Interviewer: The target is a bacterial ABM domain-containing protein: MTVTRINQFKAAAGKEKDLLSFLHSLVPYISSSEGCLSCEVLQSKDNLDDFVVLEKWLSEESHQKSVENYPKENMQAAMALFAAPPKGGFFQS

The starting minibinder is: GDPEELARLMEELQRLLREGKITKAELREYMRRLAETSDRIVEAHGSNAGAFEYLARHNPRAADAFFKTWMLAFMYGPDSDDPEAVRRLLDR

A model of the two together, with the target as the first chain:
Amino acid sequence: MTVTRINQFKAAAGKEKDLLSFLHSLVPYISSSEGCLSCEVLQSKDNLDDFVVLEKWLSEESHQKSVENYPKENMQAAMALFAAPPKGGFFQS
Amino acid sequence: GDPEELARLMEELQRLLREGKITKAELREYMRRLAETSDRIVEAHGSNAGAFEYLARHNPRAADAFFKTWMLAFMYGPDSDDPEAVRRLLDR
Repeated sequence: MTVTRINQFKAAAGKEKDLLSFLHSLVPYISSSEGCLSCEVLQSKDNLDDFVVLEKWLSEESHQKSVENYPKENMQAAMALFAAPPKGGFFQS
Repeated sequence: GDPEELARLMEELQRLLREGKITKAELREYMRRLAETSDRIVEAHGSNAGAFEYLARHNPRAADAFFKTWMLAFMYGPDSDDPEAVRRLLDR
């Protein structure tokens, strides 16, 4: 059964453009991951430091494998772009 | 202090995960304690980025635990309680 992952991010002060660029750089990786059906980066029109990445996956396991395979050093470098820990969850219809 | 507590909690969690001796309920409790301790560190430094930059320079053991706690929040949020998946993520 397919699932939707909704990830919420808030950029550190002055890092809005950098976070947007980072999230867009993830799309090729996420979209090419086994089991990924779609990936979309959204920025809030009202609060430019608020972002959502909306993903659809064949399964939660597919998402898990994609995250585990992402280079750890790239995740560590990205941490500085965030004002707070990311929030995410899985949804189904 | 909070940095040392975070490091000890993360190291204990990783040990229990490698030993295969943690229940799903216990894992959720460790994740809650890690998140709370991390939140206090973030509050003390004004931001996630500020906290990590300070720890990376002055307390690498705690910086490692702080990064791992951030990864757990990113990966699992409130929804995941799979010990083997968490072990694999943290062991990378």

Designer: All structures and binding effects here are computed predictions, not experimental measurements.

Interviewer: Does binding get better or worse with the binder mutation R88S?

Designer: Neither, going by the prediction. Arg88, in the binder's fifth helix, forms a salt bridge with target Glu68, while serine makes no lasting contact. The bridge appears dispensable, but removing it brings no advantage, so the start remains the running best.

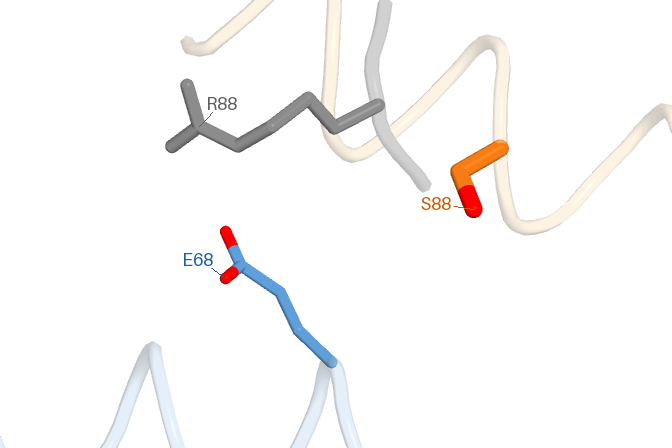
R88S is shown with target Glu68, with the old side chain in gray, the new one in orange and the target in blue. These views use one predicted model apiece and draw its polar contacts as dashes; the description keeps to bonds found in a majority of the models.

Interviewer: What does D79E do to binding?

Designer: Nothing notable; predicted binding holds steady. Asp79 sits in a binder loop with no stable hold on the target, and the longer glutamate only grazes target Gly88 and Gly89. Aspartate stays.

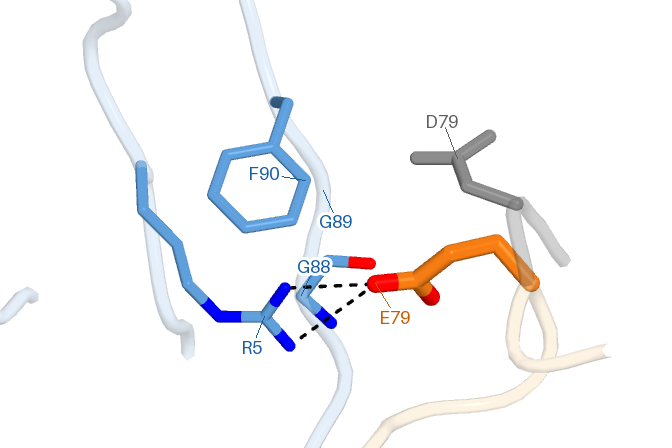
D79E is shown with target Arg5, Gly88, Gly89 and Phe90.

Interviewer: I'm worried F67Y might wreck binding. Should I be?

Designer: No, it is predicted to leave binding alone. Phe67, in the binder's fourth helix, rests against target Lys72 and Gln76. Tyrosine touches target Gln76 and Met79 and hydrogen-bonds to the Lys72 backbone. That bond may only repay the cost of taking the hydroxyl out of water. Phenylalanine stays.

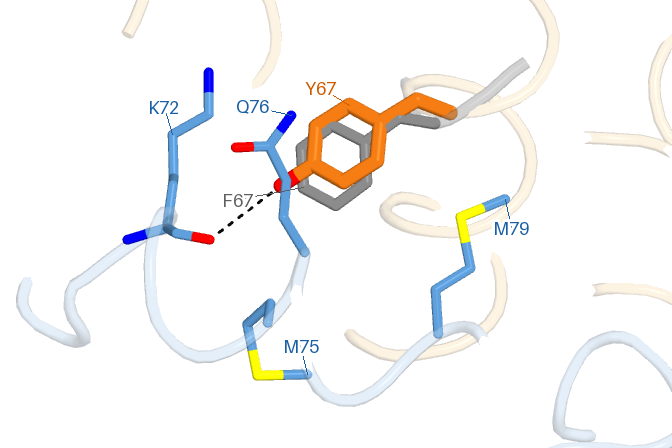
F67Y is shown with target Lys72, Met75, Gln76 and Met79.

Interviewer: Is binding better or worse with E53R?

Designer: Neither, according to the prediction. At this position in the binder's third helix, neither glutamate nor arginine steadily engages the target, which probably explains why reversing the charge matters so little. The mutation is dropped.

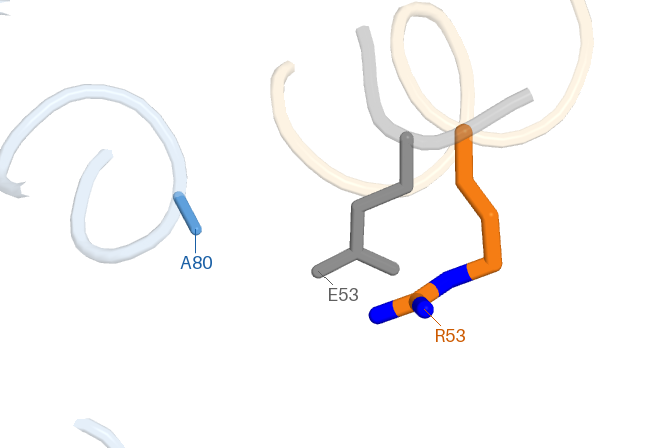
E53R is shown with target Ala80.

Interviewer: What does D79L do?

Designer: Modelled binding stays about the same. Like aspartate, leucine finds no lasting partner on the target, so a hydrophobic side chain seems to have nothing to gain here. The running best is unchanged.

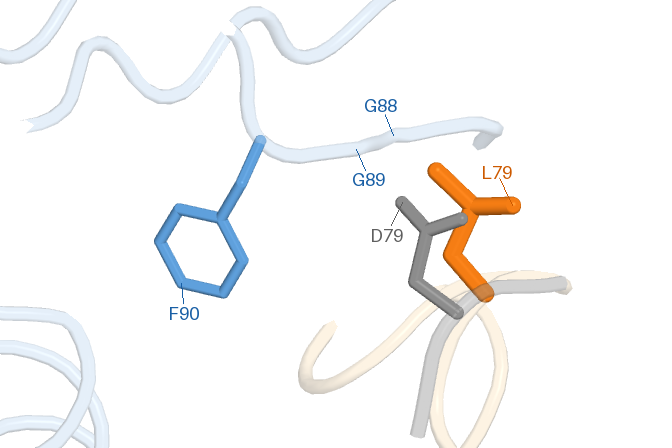
D79L is shown with target Gly88, Gly89 and Phe90.

Interviewer: Should I worry about F67V?

Designer: No, binding is expected to hold. Valine keeps the contact with target Gln76 and loses the one with Lys72, suggesting that an aromatic ring is optional here. The start is still the running best.

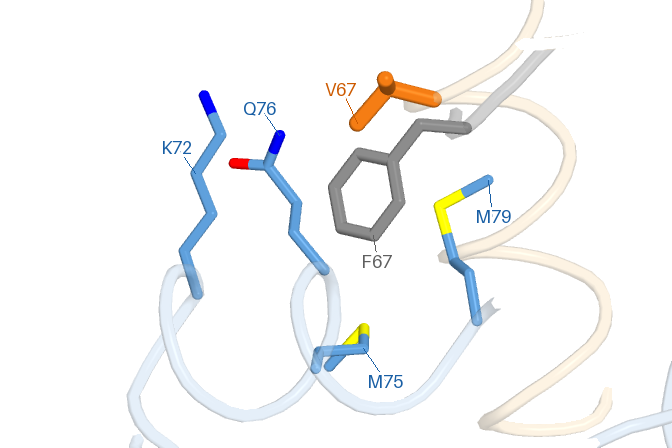
F67V is shown with target Lys72, Met75, Gln76 and Met79.

Interviewer: Can you tell me whether binding gets worse or better with M75A?

Designer: Better, the prediction says. The binder's Met75, at the end of its fourth helix, touches target Val67 and hydrogen-bonds through its backbone to target Arg5. Alanine does both too, while binder Trp70 now reaches target Ala78 and binder Phe74 reaches target Phe22. A smaller side chain may let the helix settle more snugly. This design becomes the running best.

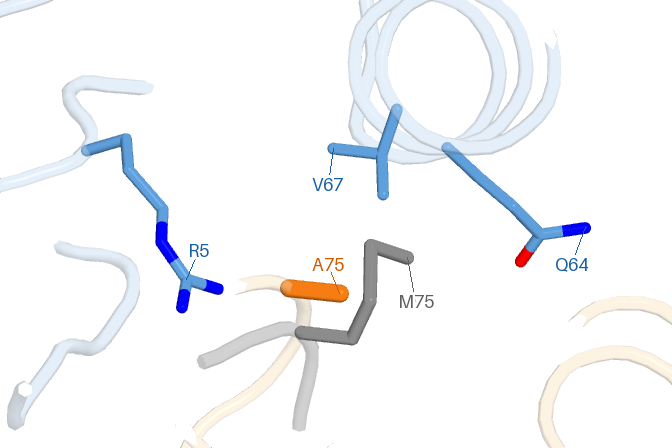
M75A is shown with target Arg5, Gln64 and Val67.

Interviewer: What does F67R do on that background?

Designer: Nothing notable to predicted binding. Binder Phe67 now lies against target Lys72, Met75, Gln76 and Met79, and arginine keeps only Gln76. New contacts elsewhere, including a hydrogen bond from binder Asp82 to target Gln64, may compensate. Phenylalanine is retained.

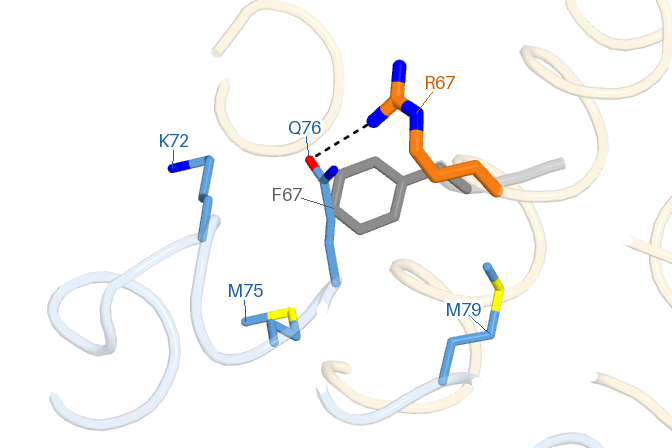
F67R is shown with target Lys72, Met75, Gln76 and Met79.

Interviewer: Could A75K damage binding?

Designer: Yes, binding is predicted to worsen. Lysine still touches target Val67, reaches target Met75 and hydrogen-bonds to the backbones of target Val67 and Tyr70. But alanine's backbone bond to target Arg5 goes, and binder Arg92 loses its hold on target Glu68. Accommodating a long, charged side chain may cost more than its new bonds return. Alanine stays.

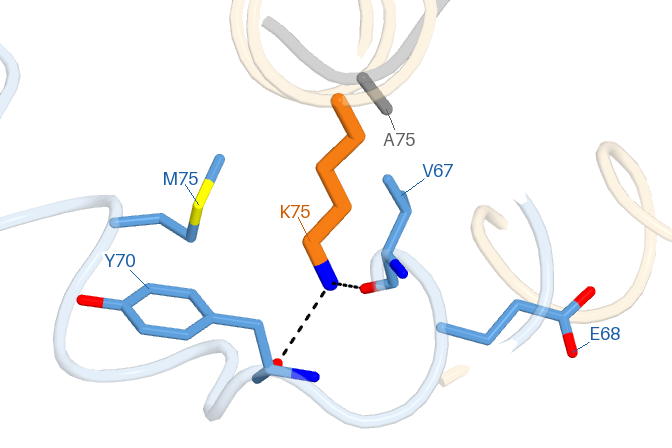
A75K is shown with target Val67, Glu68, Tyr70 and Met75.

Interviewer: Is the W70F design better or worse?

Designer: It is predicted to bind better. Trp70, in the binder's fourth helix, sits in a hydrophobic patch formed by target Met75, Ala78, Met79, Phe82 and Pro86. Phenylalanine trades Ala78 for Pro85 and keeps the rest. Binder Ala73 also meets target Pro86, and binder Phe74 gains a backbone hydrogen bond to target Arg5, so the smaller ring may seat its neighbours better. W70F joins M75A in the running best.

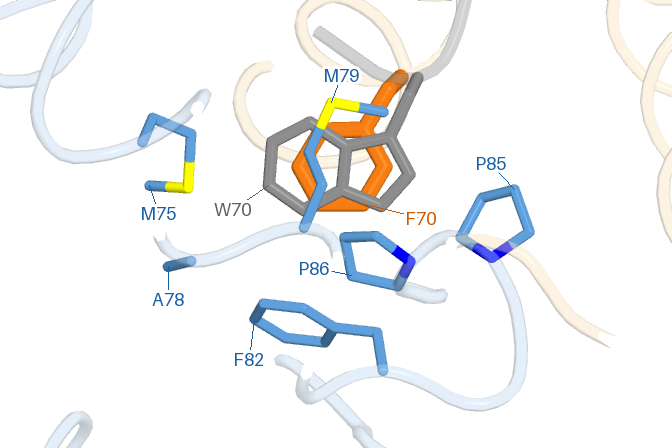
W70F is shown with target Met75, Ala78, Met79, Phe82, Pro85 and Pro86.

Interviewer: What does A49M do to binding?

Designer: It weakens predicted binding. Ala49, in the binder's third helix, touches target Ala80, and methionine adds target Met79. However, binder Phe74 loses its bond to target Arg5, and binder Leu89 leaves target Glu68. The extra bulk may shift how the binder sits, and it is not kept.

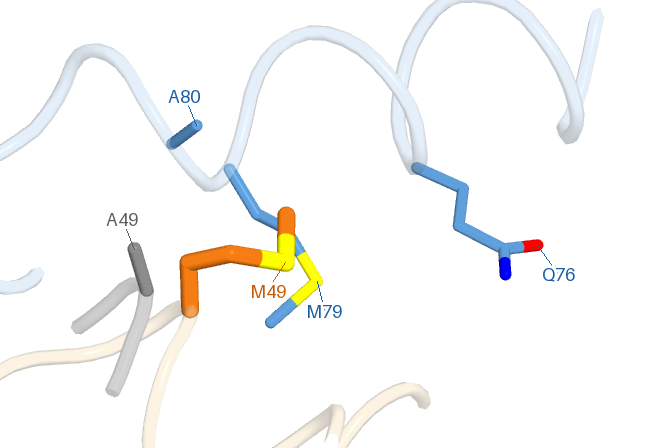
A49M is shown with target Gln76, Met79 and Ala80.

Interviewer: Is A75Y a cause for concern?

Designer: Yes, binding is expected to weaken. Tyrosine keeps alanine's contacts with target Arg5 and Val67, and changes elsewhere are mixed, so the contacts offer no clear explanation. Crowding is plausible, since methionine and lysine also trail alanine. The running best stands.

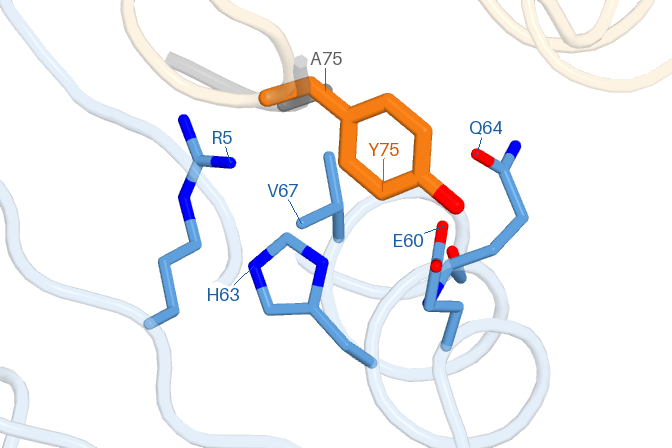
A75Y is shown with target Arg5, Glu60, His63, Gln64 and Val67.

Interviewer: Does binding get better or worse with Y76F?

Designer: Better, by prediction. Tyr76, in the loop after the binder's fourth helix, hydrogen-bonds to target Gln64. Phenylalanine gives that up but still leans on Gln64 and keeps the backbone bond to target Arg5. Nearby, binder Phe74 gains a backbone bond to target His63 and contact with target Phe82. Losing the hydroxyl may free this segment to fit better. The mutation is carried forward.

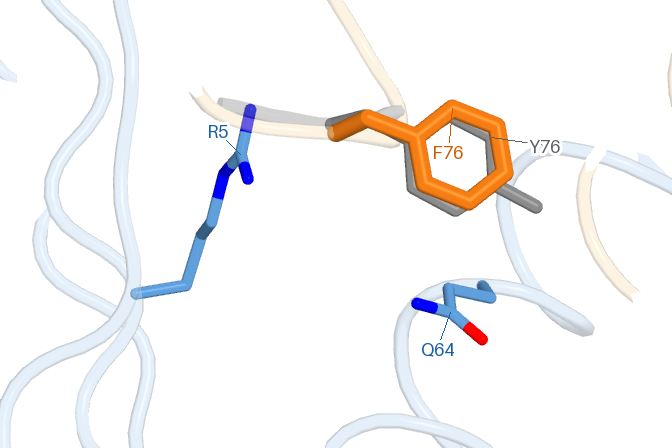
Y76F is shown with target Arg5 and Gln64.

Interviewer: What is the effect of F76W?

Designer: It weakens modelled binding. Tryptophan keeps the same contacts with target Arg5 and Gln64, but binder Phe74 loses those it just gained with target His63 and Phe82. The larger ring probably displaces its neighbours. Phenylalanine stays.

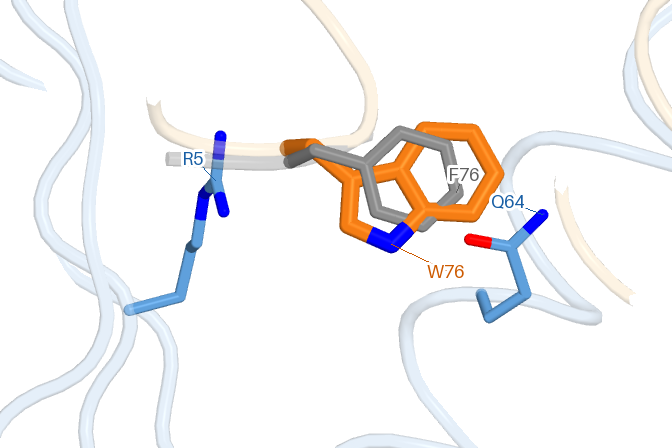
F76W is shown with target Arg5 and Gln64.

Interviewer: I'm worried F67E might hurt binding. Should I be?

Designer: Yes, predicted binding falls. Glutamate hydrogen-bonds to target Gln76 and touches Met79, but loses the ring's contacts with target Lys72 and Met75. Arginine loses those too without penalty, so the likelier problem is a negative charge beside this partly hydrophobic surface. The mutation is dropped.

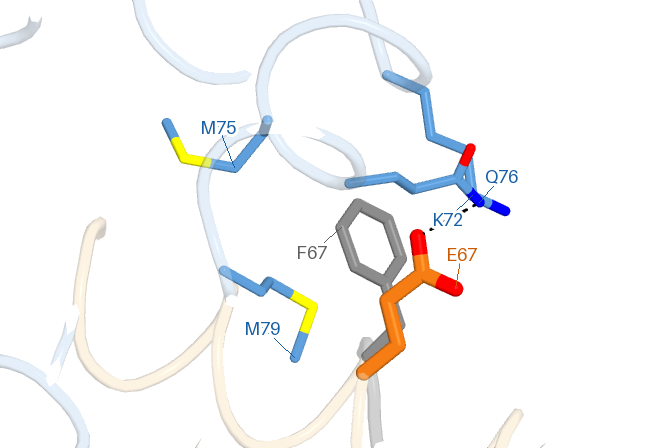
F67E is shown with target Lys72, Met75, Gln76 and Met79.

Interviewer: Is binding better or worse with A75E?

Designer: Far worse, the prediction says. Like alanine, glutamate touches target Val67, but it brings a negative charge close to target Glu68. Although it gains a backbone bond to target Arg5, binder Ala73 loses its own, and binder Phe74 parts from target His63 and Phe82. Repulsion probably compounds the crowding at this position. Alanine stays.

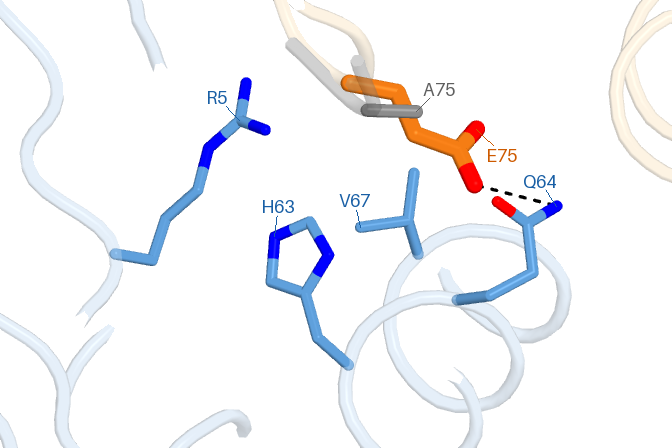
A75E is shown with target Arg5, His63, Gln64 and Val67.

Interviewer: What does A85H do?

Designer: It is predicted to weaken binding. Ala85, in the binder's fifth helix, only brushes target Gln64. Histidine presses against target Glu61 and Gln64 and hydrogen-bonds to the latter, but binder Phe74 loses its bond to target His63, and binder Leu89 leaves target Val67. Histidine may prop the surfaces apart. The running best is unchanged.

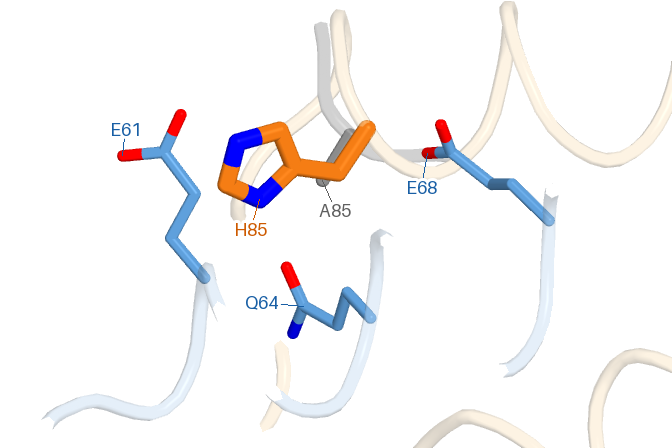
A85H is shown with target Glu61, Gln64 and Glu68.

Interviewer: Should I worry about F74L?

Designer: No, it is expected to enhance binding. In the binder's fourth helix, leucine keeps Phe74's backbone bonds to target Arg5 and His63 and its contacts with target Phe9, Val67 and Pro86, while giving up target Met75 and Phe82. The contacts alone don't explain the gain, though a smaller, more flexible side chain may fit with less strain. The mutation is kept.

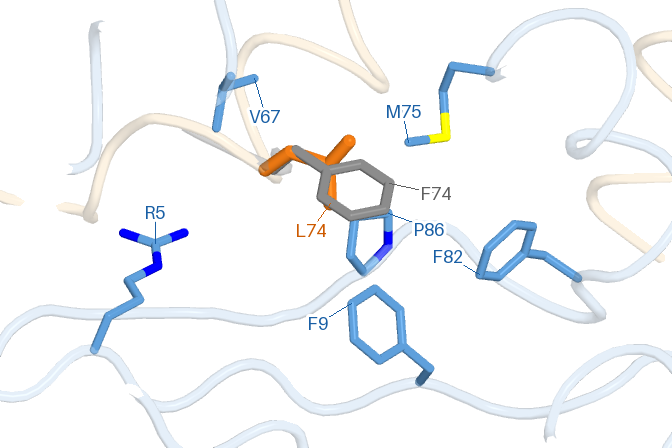
F74L is shown with target Arg5, Phe9, Val67, Met75, Phe82 and Pro86.

Interviewer: Which design is best overall?

Designer: The one combining M75A, W70F, Y76F and F74L, which is predicted to bind far better than the start: GDPEELARLMEELQRLLREGKITKAELREYMRRLAETSDRIVEAHGSNAGAFEYLARHNPRAADAFFKTFMLALAFGPDSDDPEAVRRLLDR

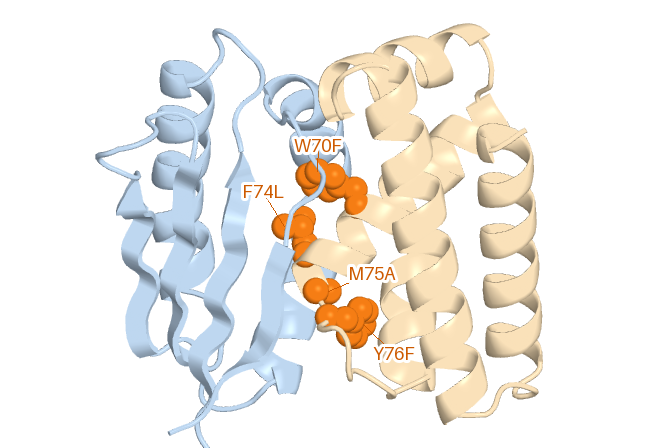
The final complex is shown with the target in pale blue, the binder in pale orange and the side chains that differ from the start as orange spheres.

Interviewer: What does this target want from a binder?

Designer: The predictions favor a hydrophobic face of moderate bulk, centred on the binder's fourth helix. Binder Phe70 covers the patch around target Met75, Met79, Phe82 and Pro86, supported by binder Phe52, Phe66, Phe67 and Met71. Binder Leu74 meets target Phe9 and Val67, while the nearby binder backbone hydrogen-bonds to target Arg5 and His63.

Among the side chains tried, the predictions favor phenylalanine at binder positions 70 and 76, leucine at 74, and alanine at 49, 75 and 85. Position 67 tolerates several replacements, and the mutations at 53, 79 and 88 make little difference. The predictions disfavor extra bulk at 49, 75, 76 and 85, and negative charge at 67 and especially 75. Every retained mutation makes a side chain smaller, which suggests that this surface rewards a comfortable fit more than added side-chain contacts.